# A minibinder against a bacterial TIGR00153 family protein

A tryptophan near the N-terminus, next to a phenylalanine, is the most distinctive residue of this site on a bacterial TIGR00153 family protein. All structures and binding effects described here are computed, and none has been measured.

Target sequence: MDMPFFWKKQKSIEQMLAEYFERCDTCFELFEKAFRSYAESGQSESFPAAVQKTHEAESAADDMRREIELTLYGKSMLPESRGDLLGLLETFDKLPNMAETVIYTLLCQQTDIPADLVDSYVRLMEINLQSYYLLRKAVDTLLNNPRATLHATKEVDEKESESDRLERDIICRIFQRGDISPGTMMLLKELVLLIGKISDRAETVADRIGIVAIKRQI

Starting binder, 87 residues: SKLVEAIRIIKHELERQYFMNTLLYGDEAEKEFFEFFKAMALEKVDKGEIVKDLSDEDKEKIKKLFDESKNSKDFVKKASKFLDENQ

Backbone model:
Amino acid sequence: MDMPFFWKKQKSIEQMLAEYFERCDTCFELFEKAFRSYAESGQSESFPAAVQKTHEAESAADDMRREIELTLYGKSMLPESRGDLLGLLETFDKLPNMAETVIYTLLCQQTDIPADLVDSYVRLMEINLQSYYLLRKAVDTLLNNPRATLHATKEVDEKESESDRLERDIICRIFQRGDISPGTMMLLKELVLLIGKISDRAETVADRIGIVAIKRQI
Amino acid sequence: SKLVEAIRIIKHELERQYFMNTLLYGDEAEKEFFEFFKAMALEKVDKGEIVKDLSDEDKEKIKKLFDESKNSKDFVKKASKFLDENQ
């Protein structure tokens, strides 16, 4: 069967989207490894290279997003429906940058996490990473089984609430100590908030996924 | 039954492909999309690529379902009704 141009273009965009999300996943895998290394060993000799690899993965994902956007714009007038896809990608694209920002902050500020808080920070990172992967499940559901999309997005909301609770717990513990300087308290608080932005953004993207699913499903 | 399985697979694939088509083209290619999807799906039905060993009667029932459908939305509505009635 000879394939029409609109179908070939649709398949090309589907392939580019799959590559984009794979590159985002690579960025988050590298982010996790870098964060765990810092939690275990602090500013090790290998940490700058781990941050650089995460940056390169973020850049590779961003390059793919720009390629998708260029392909969607083309030279024809952009229908409103492509704006939904572009808006979704633009909102999602903040996630790799947020993950990178966490470990760049650790690299630059050399934040000294008190030993009794390290496990709490690792757990906060894990909750936010889980939120990202639940969002990825919601994206896969949108593209492969759009009728099930709203169910998939509920799990992201629950994970964001879990992150918020732990964030508040860690912040309270930071400010209830008597043994760290106000400057260090602020750096520790900033780190909590930077990590927690990942689940906040994931929830925002999940909400957009839900809206797009309602608007565009049959 | 093999007919029920085939219609479930076709409906699911139509829903998935329709969603992506509307993201890219809105309603601009809706008629062209349905006609192409119908042709592709019926070719796969004839070749046994959806469900193996469908009877000629079942293949004709699938073709009739497509022929009676005005568009993708109408096909999904009719397919859903069939599936609900034949669970």

The binder's first helix supplies most of the contacts, while its second covers the target's N-terminal stretch, including Phe6 and Trp7. Each trial modifies the incumbent, the best design so far, and is compared with it. Substitutions are always in the binder, and target residues are labelled as such.

## The first helix and its flanks

Trial 1 puts threonine in place of Asn21, which hydrogen-bonds to target Gln10. Once this substitution is made, the binder is predicted to bind more loosely. Thr21 keeps the bond and reaches target Phe6, but binder Gln17 loses its bonds to target Gln10, which may outweigh the gain.

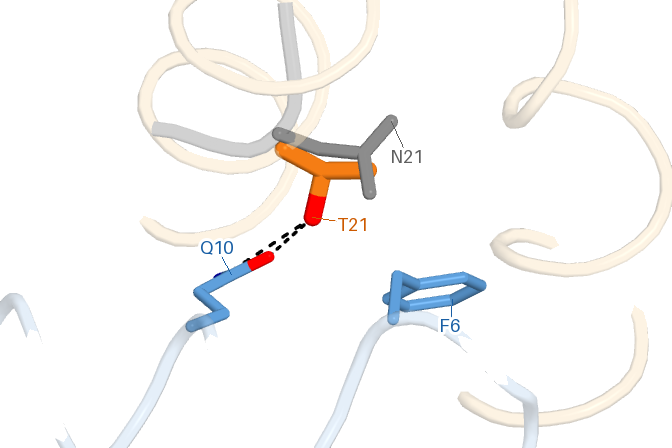
Threonine in place of Asn21 near target Phe6 and Gln10, with the old side chain gray, the new one orange and the target blue. Throughout, dashed lines are the polar contacts of just the one model drawn; a bond that most other predictions lack is treated as absent in the text.

Trial 2 combines the same threonine with arginine in place of Met20, which rests against target Gln10 and Glu14. In this variant, the modelled hold on the target is far weaker. Arg20 forms a salt bridge with target Glu14 and a hydrogen bond to target Asn144, but binder His12 loses target Asn144 and Asn145. The arginine may unsettle neighbouring contacts.

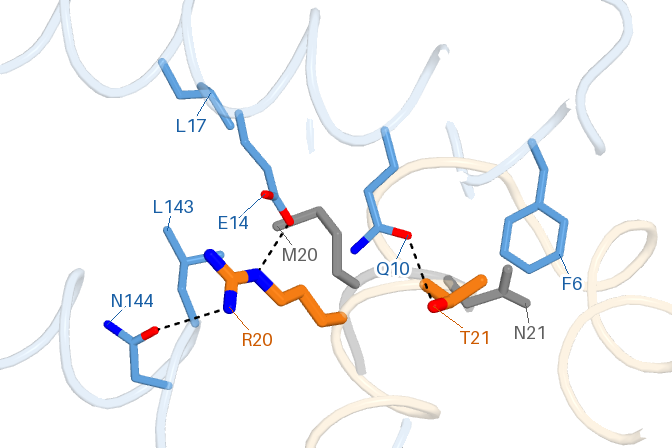
Arginine in place of Met20 and threonine in place of Asn21, with target Phe6, Gln10, Glu14 and Asn144.

Trial 3 tests arginine in place of Met20 alone, at the same spot beside target Gln10 and Glu14. This sharply weakens predicted affinity, and no reliable bound arrangement emerges. One possible cause is crowding of positive charge, since binder Arg16 already lies close to target Lys11.

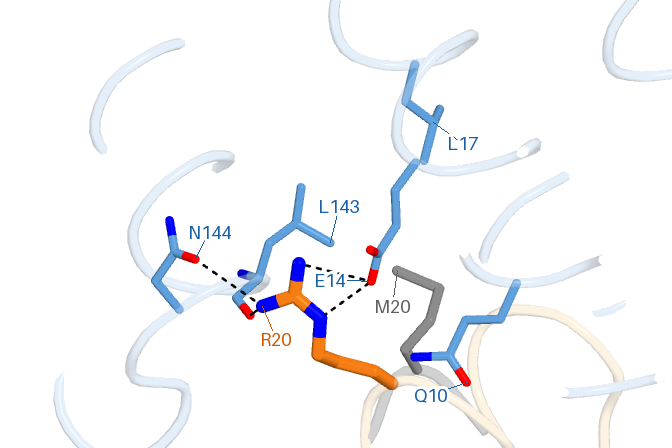
Arginine in place of Met20, with target Gln10, Glu14, Leu143 and Asn144.

Trial 4 has valine in place of Glu15, which forms a salt bridge with target Arg147 and touches target Ile218. The variant falls far short of the incumbent in predicted binding, with no dependable docking. Valine is short, uncharged and poor at forming helices, any of which could contribute.

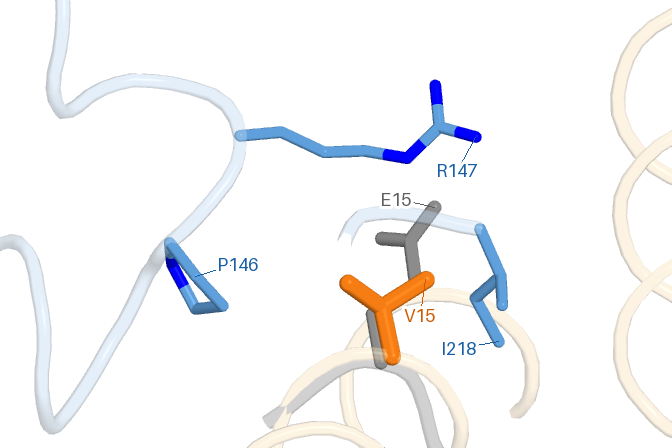
Valine in place of Glu15, with target Pro146, Arg147 and Ile218.

Trial 5 introduces phenylalanine in place of Tyr25 and asparagine in place of Asp27. The tyrosine touches target Phe6 and hydrogen-bonds to its backbone, while the aspartate has no lasting contact. The pair is a predicted gain for binding and becomes the incumbent. Phe25 nestles among target Phe6, Lys9 and Met77, and binder Leu23 reaches target Leu85, though backbone bonds to target Ser81 and Arg82 are lost. Asn27 remains unengaged. Better nonpolar packing is plausible, but neither substitution is tested alone.

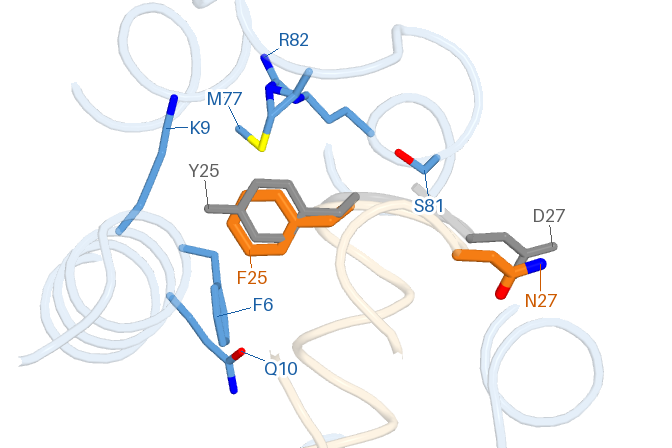
Phenylalanine in place of Tyr25 and asparagine in place of Asp27, with target Phe6, Lys9, Met77 and Arg82.

Trial 6 places tryptophan in place of Glu15, the partner of target Arg147, and leucine in place of Asn21, the partner of target Gln10. With both made, the binder is expected to bind far more loosely, and its position becomes uncertain. Lost polar pairing or the bulk of tryptophan could be responsible.

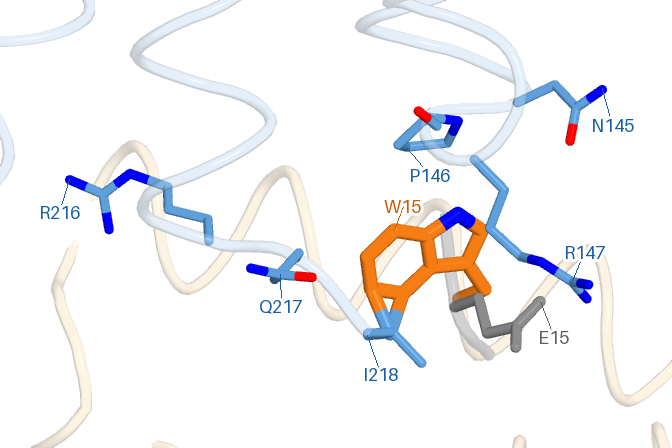
Tryptophan in place of Glu15, with target Pro146, Arg147 and Ile218.

## The aromatic patch and the central contacts

Trial 7 brings valine in place of Tyr18, tyrosine in place of Ala29, phenylalanine in place of Glu32 and glutamine in place of Glu43. Tyr18 touches target Ile218, Ala29 grazes target Phe6, Glu32 lies against that ring, and Glu43 meets target Met1. The computed hold is much weaker. Both new rings reach target Phe6, Tyr29 adds target Phe5, and Val18 keeps its partner. However, Gln43 only brushes target Met1, and binder Gln17 loses hydrogen bonds to target Gln10 and Lys11. No single substitution can be blamed.

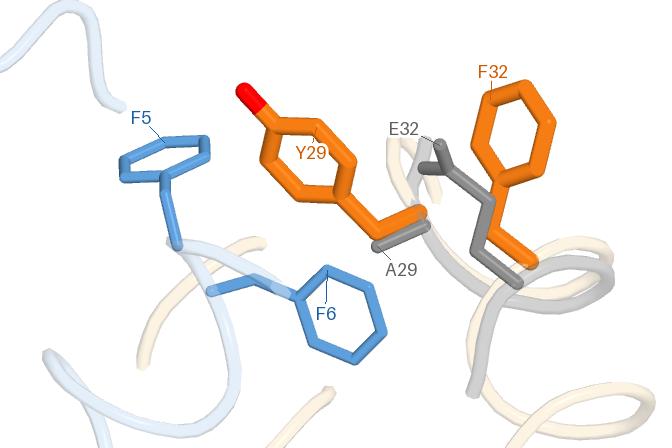
Tyrosine in place of Ala29 and phenylalanine in place of Glu32, with target Phe5 and Phe6.

Trial 8 has isoleucine in place of Phe19, glutamine in place of Leu23, leucine in place of Phe33 and valine in place of Glu43. Phe19 sits among target Leu142, Pro146, Val212 and Arg216. Leu23 touches target Leu85, Phe33 target Phe6 and Trp7, and Glu43 target Met1. Predicted affinity drops steeply, with no trustworthy complex. Removing two rings and making a leucine polar probably sacrifices too much hydrophobic packing.

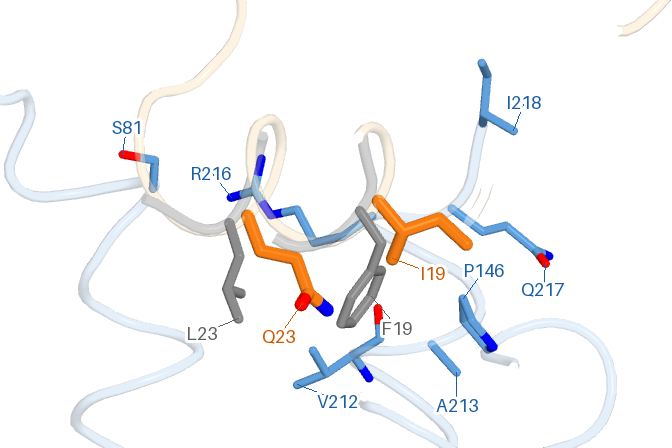
Isoleucine in place of Phe19 and glutamine in place of Leu23, overlaid on the earlier design's pose near target Ser81, Pro146, Val212 and Arg216.

Trial 9 uses asparagine in place of Met20, beside target Gln10 and Glu14, and leucine in place of Gly26, which skims target Ser81. The variant badly underperforms the incumbent in modelled binding and finds no clear placement. Asparagine may be too short, or the loop may need glycine's flexibility.

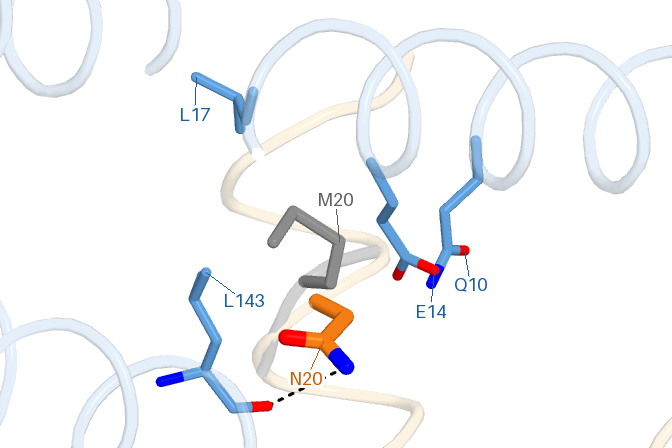
Asparagine in place of Met20, with target Gln10, Glu14 and Leu143.

Trial 10 puts serine in place of Gln17, glycine in place of Leu23, methionine in place of Glu32 and tyrosine in place of Ser72. Gln17 touches target Trp7 and hydrogen-bonds to target Gln10 and Lys11. Leu23 meets target Leu85, Glu32 meets target Phe6, and Ser72 grazes target Ile218. The set is a large predicted loss, leaving the binding mode unresolved. Serine probably cannot span glutamine's bonds, and glycine offers no side chain for packing.

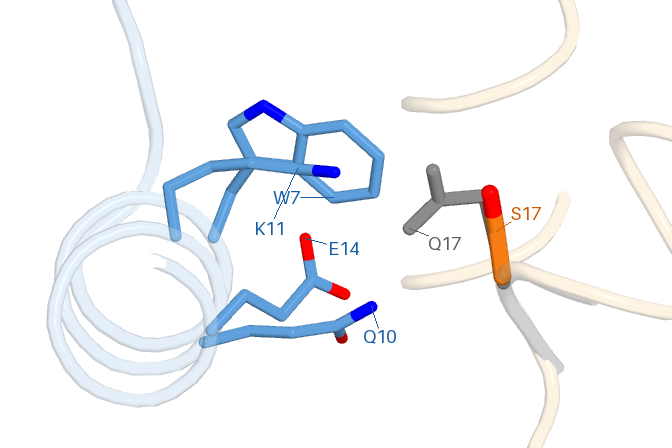
Serine in place of Gln17, overlaid on the earlier design's pose beside target Trp7, Gln10 and Lys11.

Trial 11 has phenylalanine in place of Leu24, which lies against target Gln10 and Ile13, and aspartate in place of Phe36, which contacts target Met1, Met3, Pro4 and Trp7. Once these are made, predicted binding is far looser and no convincing complex forms. A charge amid such nonpolar neighbours is likely costly, though the ring at position 24 could also be too large.

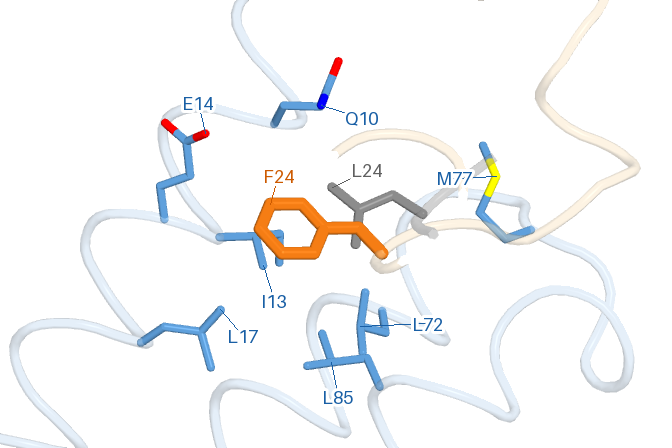
Phenylalanine in place of Leu24, with target Gln10, Ile13 and Leu85.

## The polar face and the periphery

Trial 12 combines lysine in place of His12, isoleucine in place of Met20, proline in place of Ala29 and lysine in place of Ala39. His12 contacts target Asn144 and Asn145, and Met20 target Gln10 and Glu14. Ala29 skims target Phe6, and Ala39 touches target Met1. The modelled hold is far weaker. Ile20 and Lys39 keep their partners, but Lys12 only grazes target Asn145 and Pro29 has no persistent contact. Proline may disturb the second helix, although its effect is not isolated.

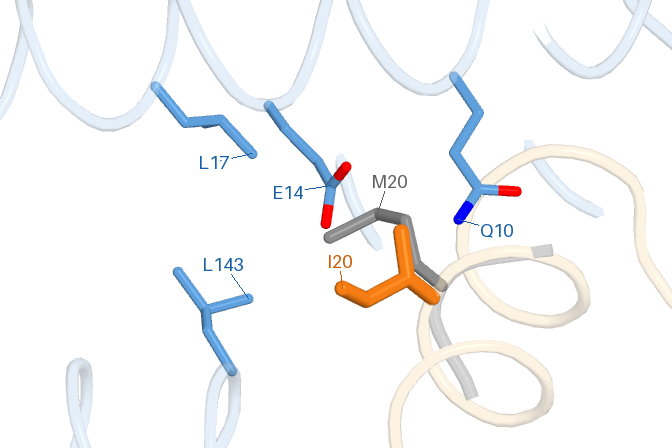
Isoleucine in place of Met20, with target Gln10, Glu14 and Leu143.

Trial 13 brings lysine in place of Arg16, arginine in place of Met20, threonine in place of Asn21 and lysine in place of Glu60. Arg16 touches target Leu143 and Asn144 near target Lys11. Met20 meets target Gln10 and Glu14, Asn21 bonds to target Gln10, and Glu60 has no regular partner. The combination improves predicted affinity and becomes the incumbent.

Arg20 forms a salt bridge with target Glu14 and hydrogen-bonds to target Asn144 and the backbone of target Leu143, despite nearing target Lys11. Lys16 retains only target Asn144, Thr21 adds target Phe6, and Lys60 stays unengaged. Since Arg20 fared badly alongside Arg16, the slimmer lysine may make room for it. That remains an inference, as positions 25, 27 and 60 also differ from those earlier trials.

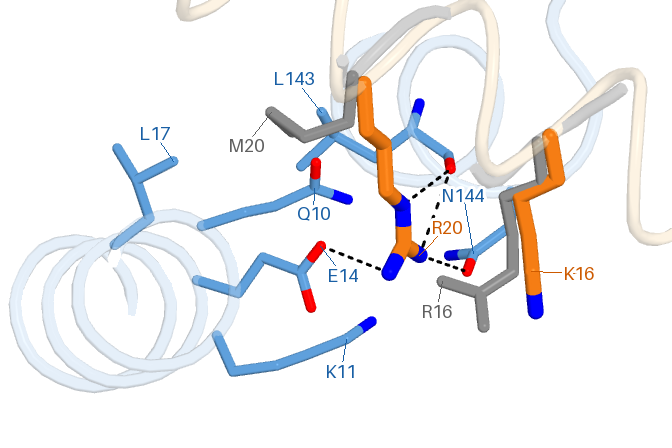
Arginine in place of Met20 and lysine in place of Arg16, with target Lys11, Glu14, Leu143 and Asn144.

Trial 14 tests glycine in place of Asp46, which makes no sustained contact with the target. The variant roughly matches the incumbent in predicted binding and is not kept. Gly46 is equally uninvolved, which probably explains the indifference.

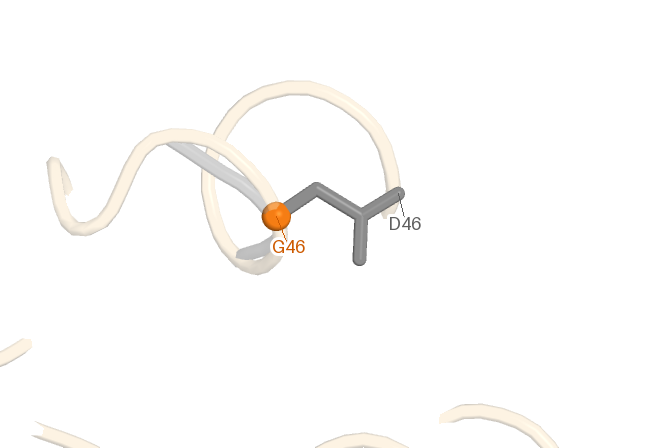
Glycine in place of Asp46, with no target residue near enough to draw.

Trial 15 has proline in place of Glu15, which contacts target Arg147 and Ile218, and glutamine in place of Thr21, which contacts target Phe6 and Gln10. The pair is a large computed loss for binding. Gln21 preserves its contacts, but Pro15 loses target Arg147, and binder His12 and Lys16 part from their partners. Proline plausibly distorts the first helix.

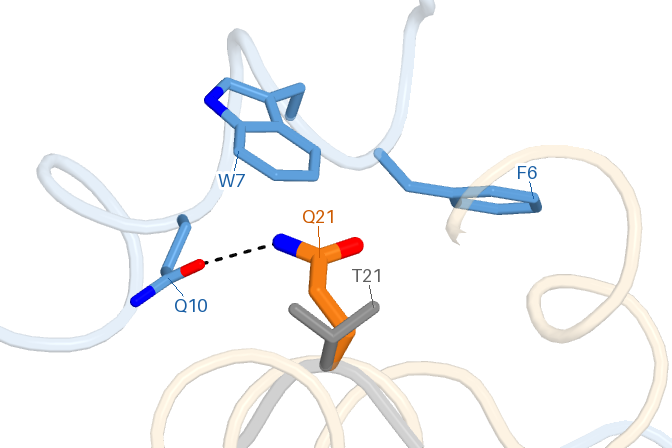
Glutamine in place of Thr21, with target Phe6, Trp7 and Gln10.

Trial 16 puts tyrosine in place of Ala29, which now lacks any stable contact. With this substitution, the binder is predicted to bind more tightly, and it becomes the incumbent. Tyr29 leans on target Phe6 and binder Phe33 regains target Trp7, although binder Phe36 leaves target Phe6. The ring likely covers surface that alanine cannot reach, suggesting that trial 7 suffered from its other substitutions or their combination.

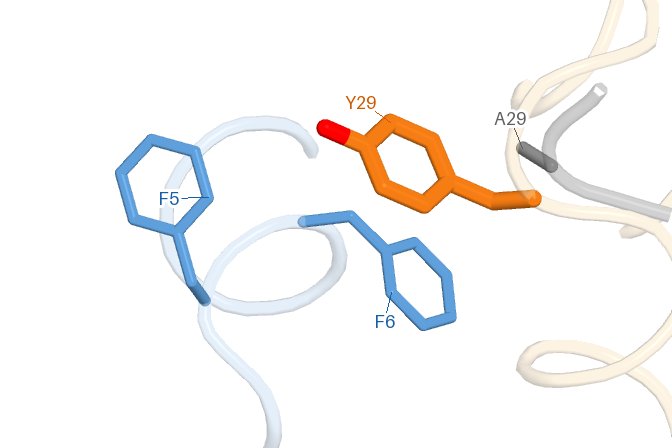
Tyrosine in place of Ala29, with target Phe5 and Phe6.

Trial 17 uses tryptophan in place of His12, which touches target Asn145, and glutamate in place of Lys73, which touches target Ile218. The predicted hold is essentially unchanged, so the incumbent stays. Both new side chains only brush the target, while binder Leu23 gains backbone bonds to target Asp84 and Leu85. The original contacts may matter little, or the changes may cancel.

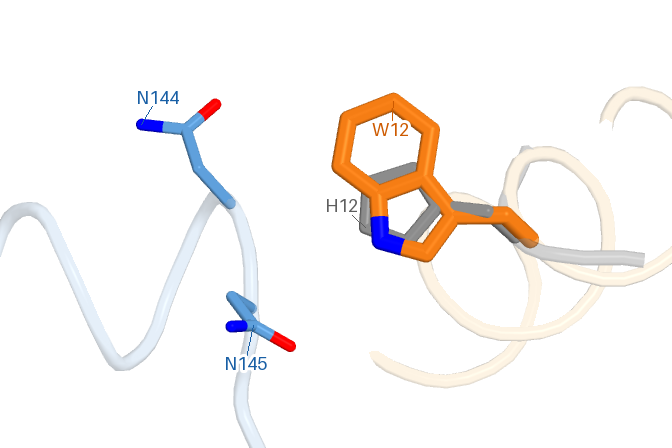
Tryptophan in place of His12, with target Asn144 and Asn145.

Trial 18 has lysine in place of His12, beside target Asn145, and isoleucine in place of Glu15, beside target Arg147 and Ile218. Predicted affinity stays about the same, and neither substitution is kept. Lys12 loses contact, while Ile15 lies against target Arg147 without a salt bridge. That bridge thus appears dispensable here. The contacts do not explain why isoleucine is tolerated when valine, in an earlier background, was not.

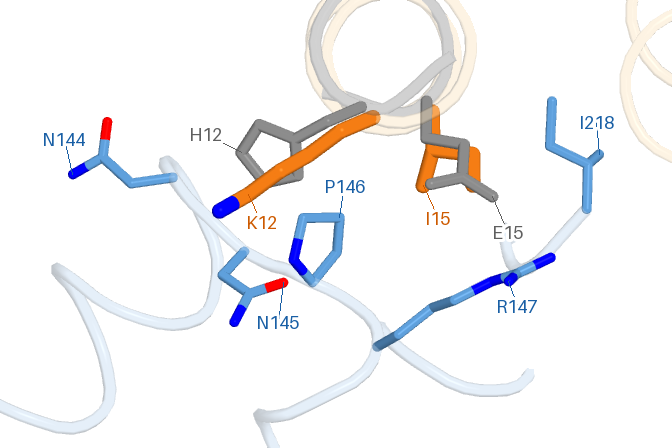
Isoleucine in place of Glu15 and lysine in place of His12, with target Asn145, Arg147 and Ile218.

## What the target wants

The best design is that of trial 16, carrying Lys16, Arg20, Thr21, Phe25, Asn27, Tyr29 and Lys60. It is predicted to bind far better than the starting binder, with a confidently modelled interface.

Final binder: SKLVEAIRIIKHELEKQYFRTTLLFGNEYEKEFFEFFKAMALEKVDKGEIVKDLSDEDKKKIKKLFDESKNSKDFVKKASKFLDENQ

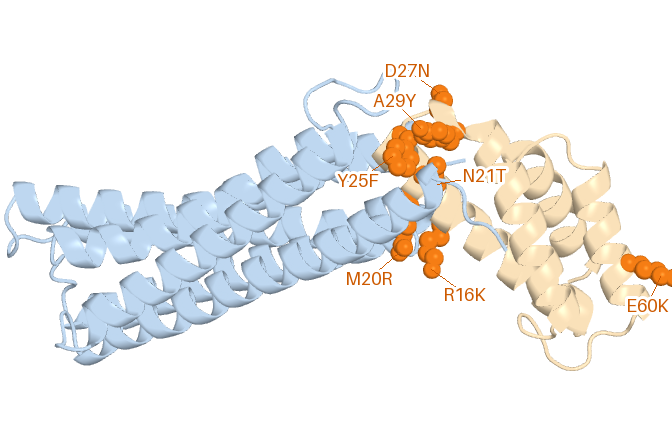
The final complex, with the target pale blue, the binder pale orange and side chains that differ from the start as orange spheres.

The predictions favor aromatic cover for the target's N-terminal stretch, with binder Phe25, Tyr29, Phe33 and Phe36 around target Phe6 and Trp7. Only Tyr29 shows its benefit in isolation. They also favor keeping binder Phe19 against target Leu142, Pro146 and Val212, and leucines at positions 23 and 24 near target Leu85, though these were only altered in combinations.

On the polar face, the models favor binder Gln17 bonding to target Gln10 and Lys11. Binder Arg20 suits target Glu14, but it and Thr21 succeed only in the design that also has Lys16 and Lys60. Glutamate is the safest choice at position 15, with isoleucine tolerated in one pairing, while positions 12, 46 and 73 appear permissive.

The predictions argue against proline in the contacting helices, charged or polar residues at the hydrophobic anchors, and shortening the central side chains at positions 17 and 20.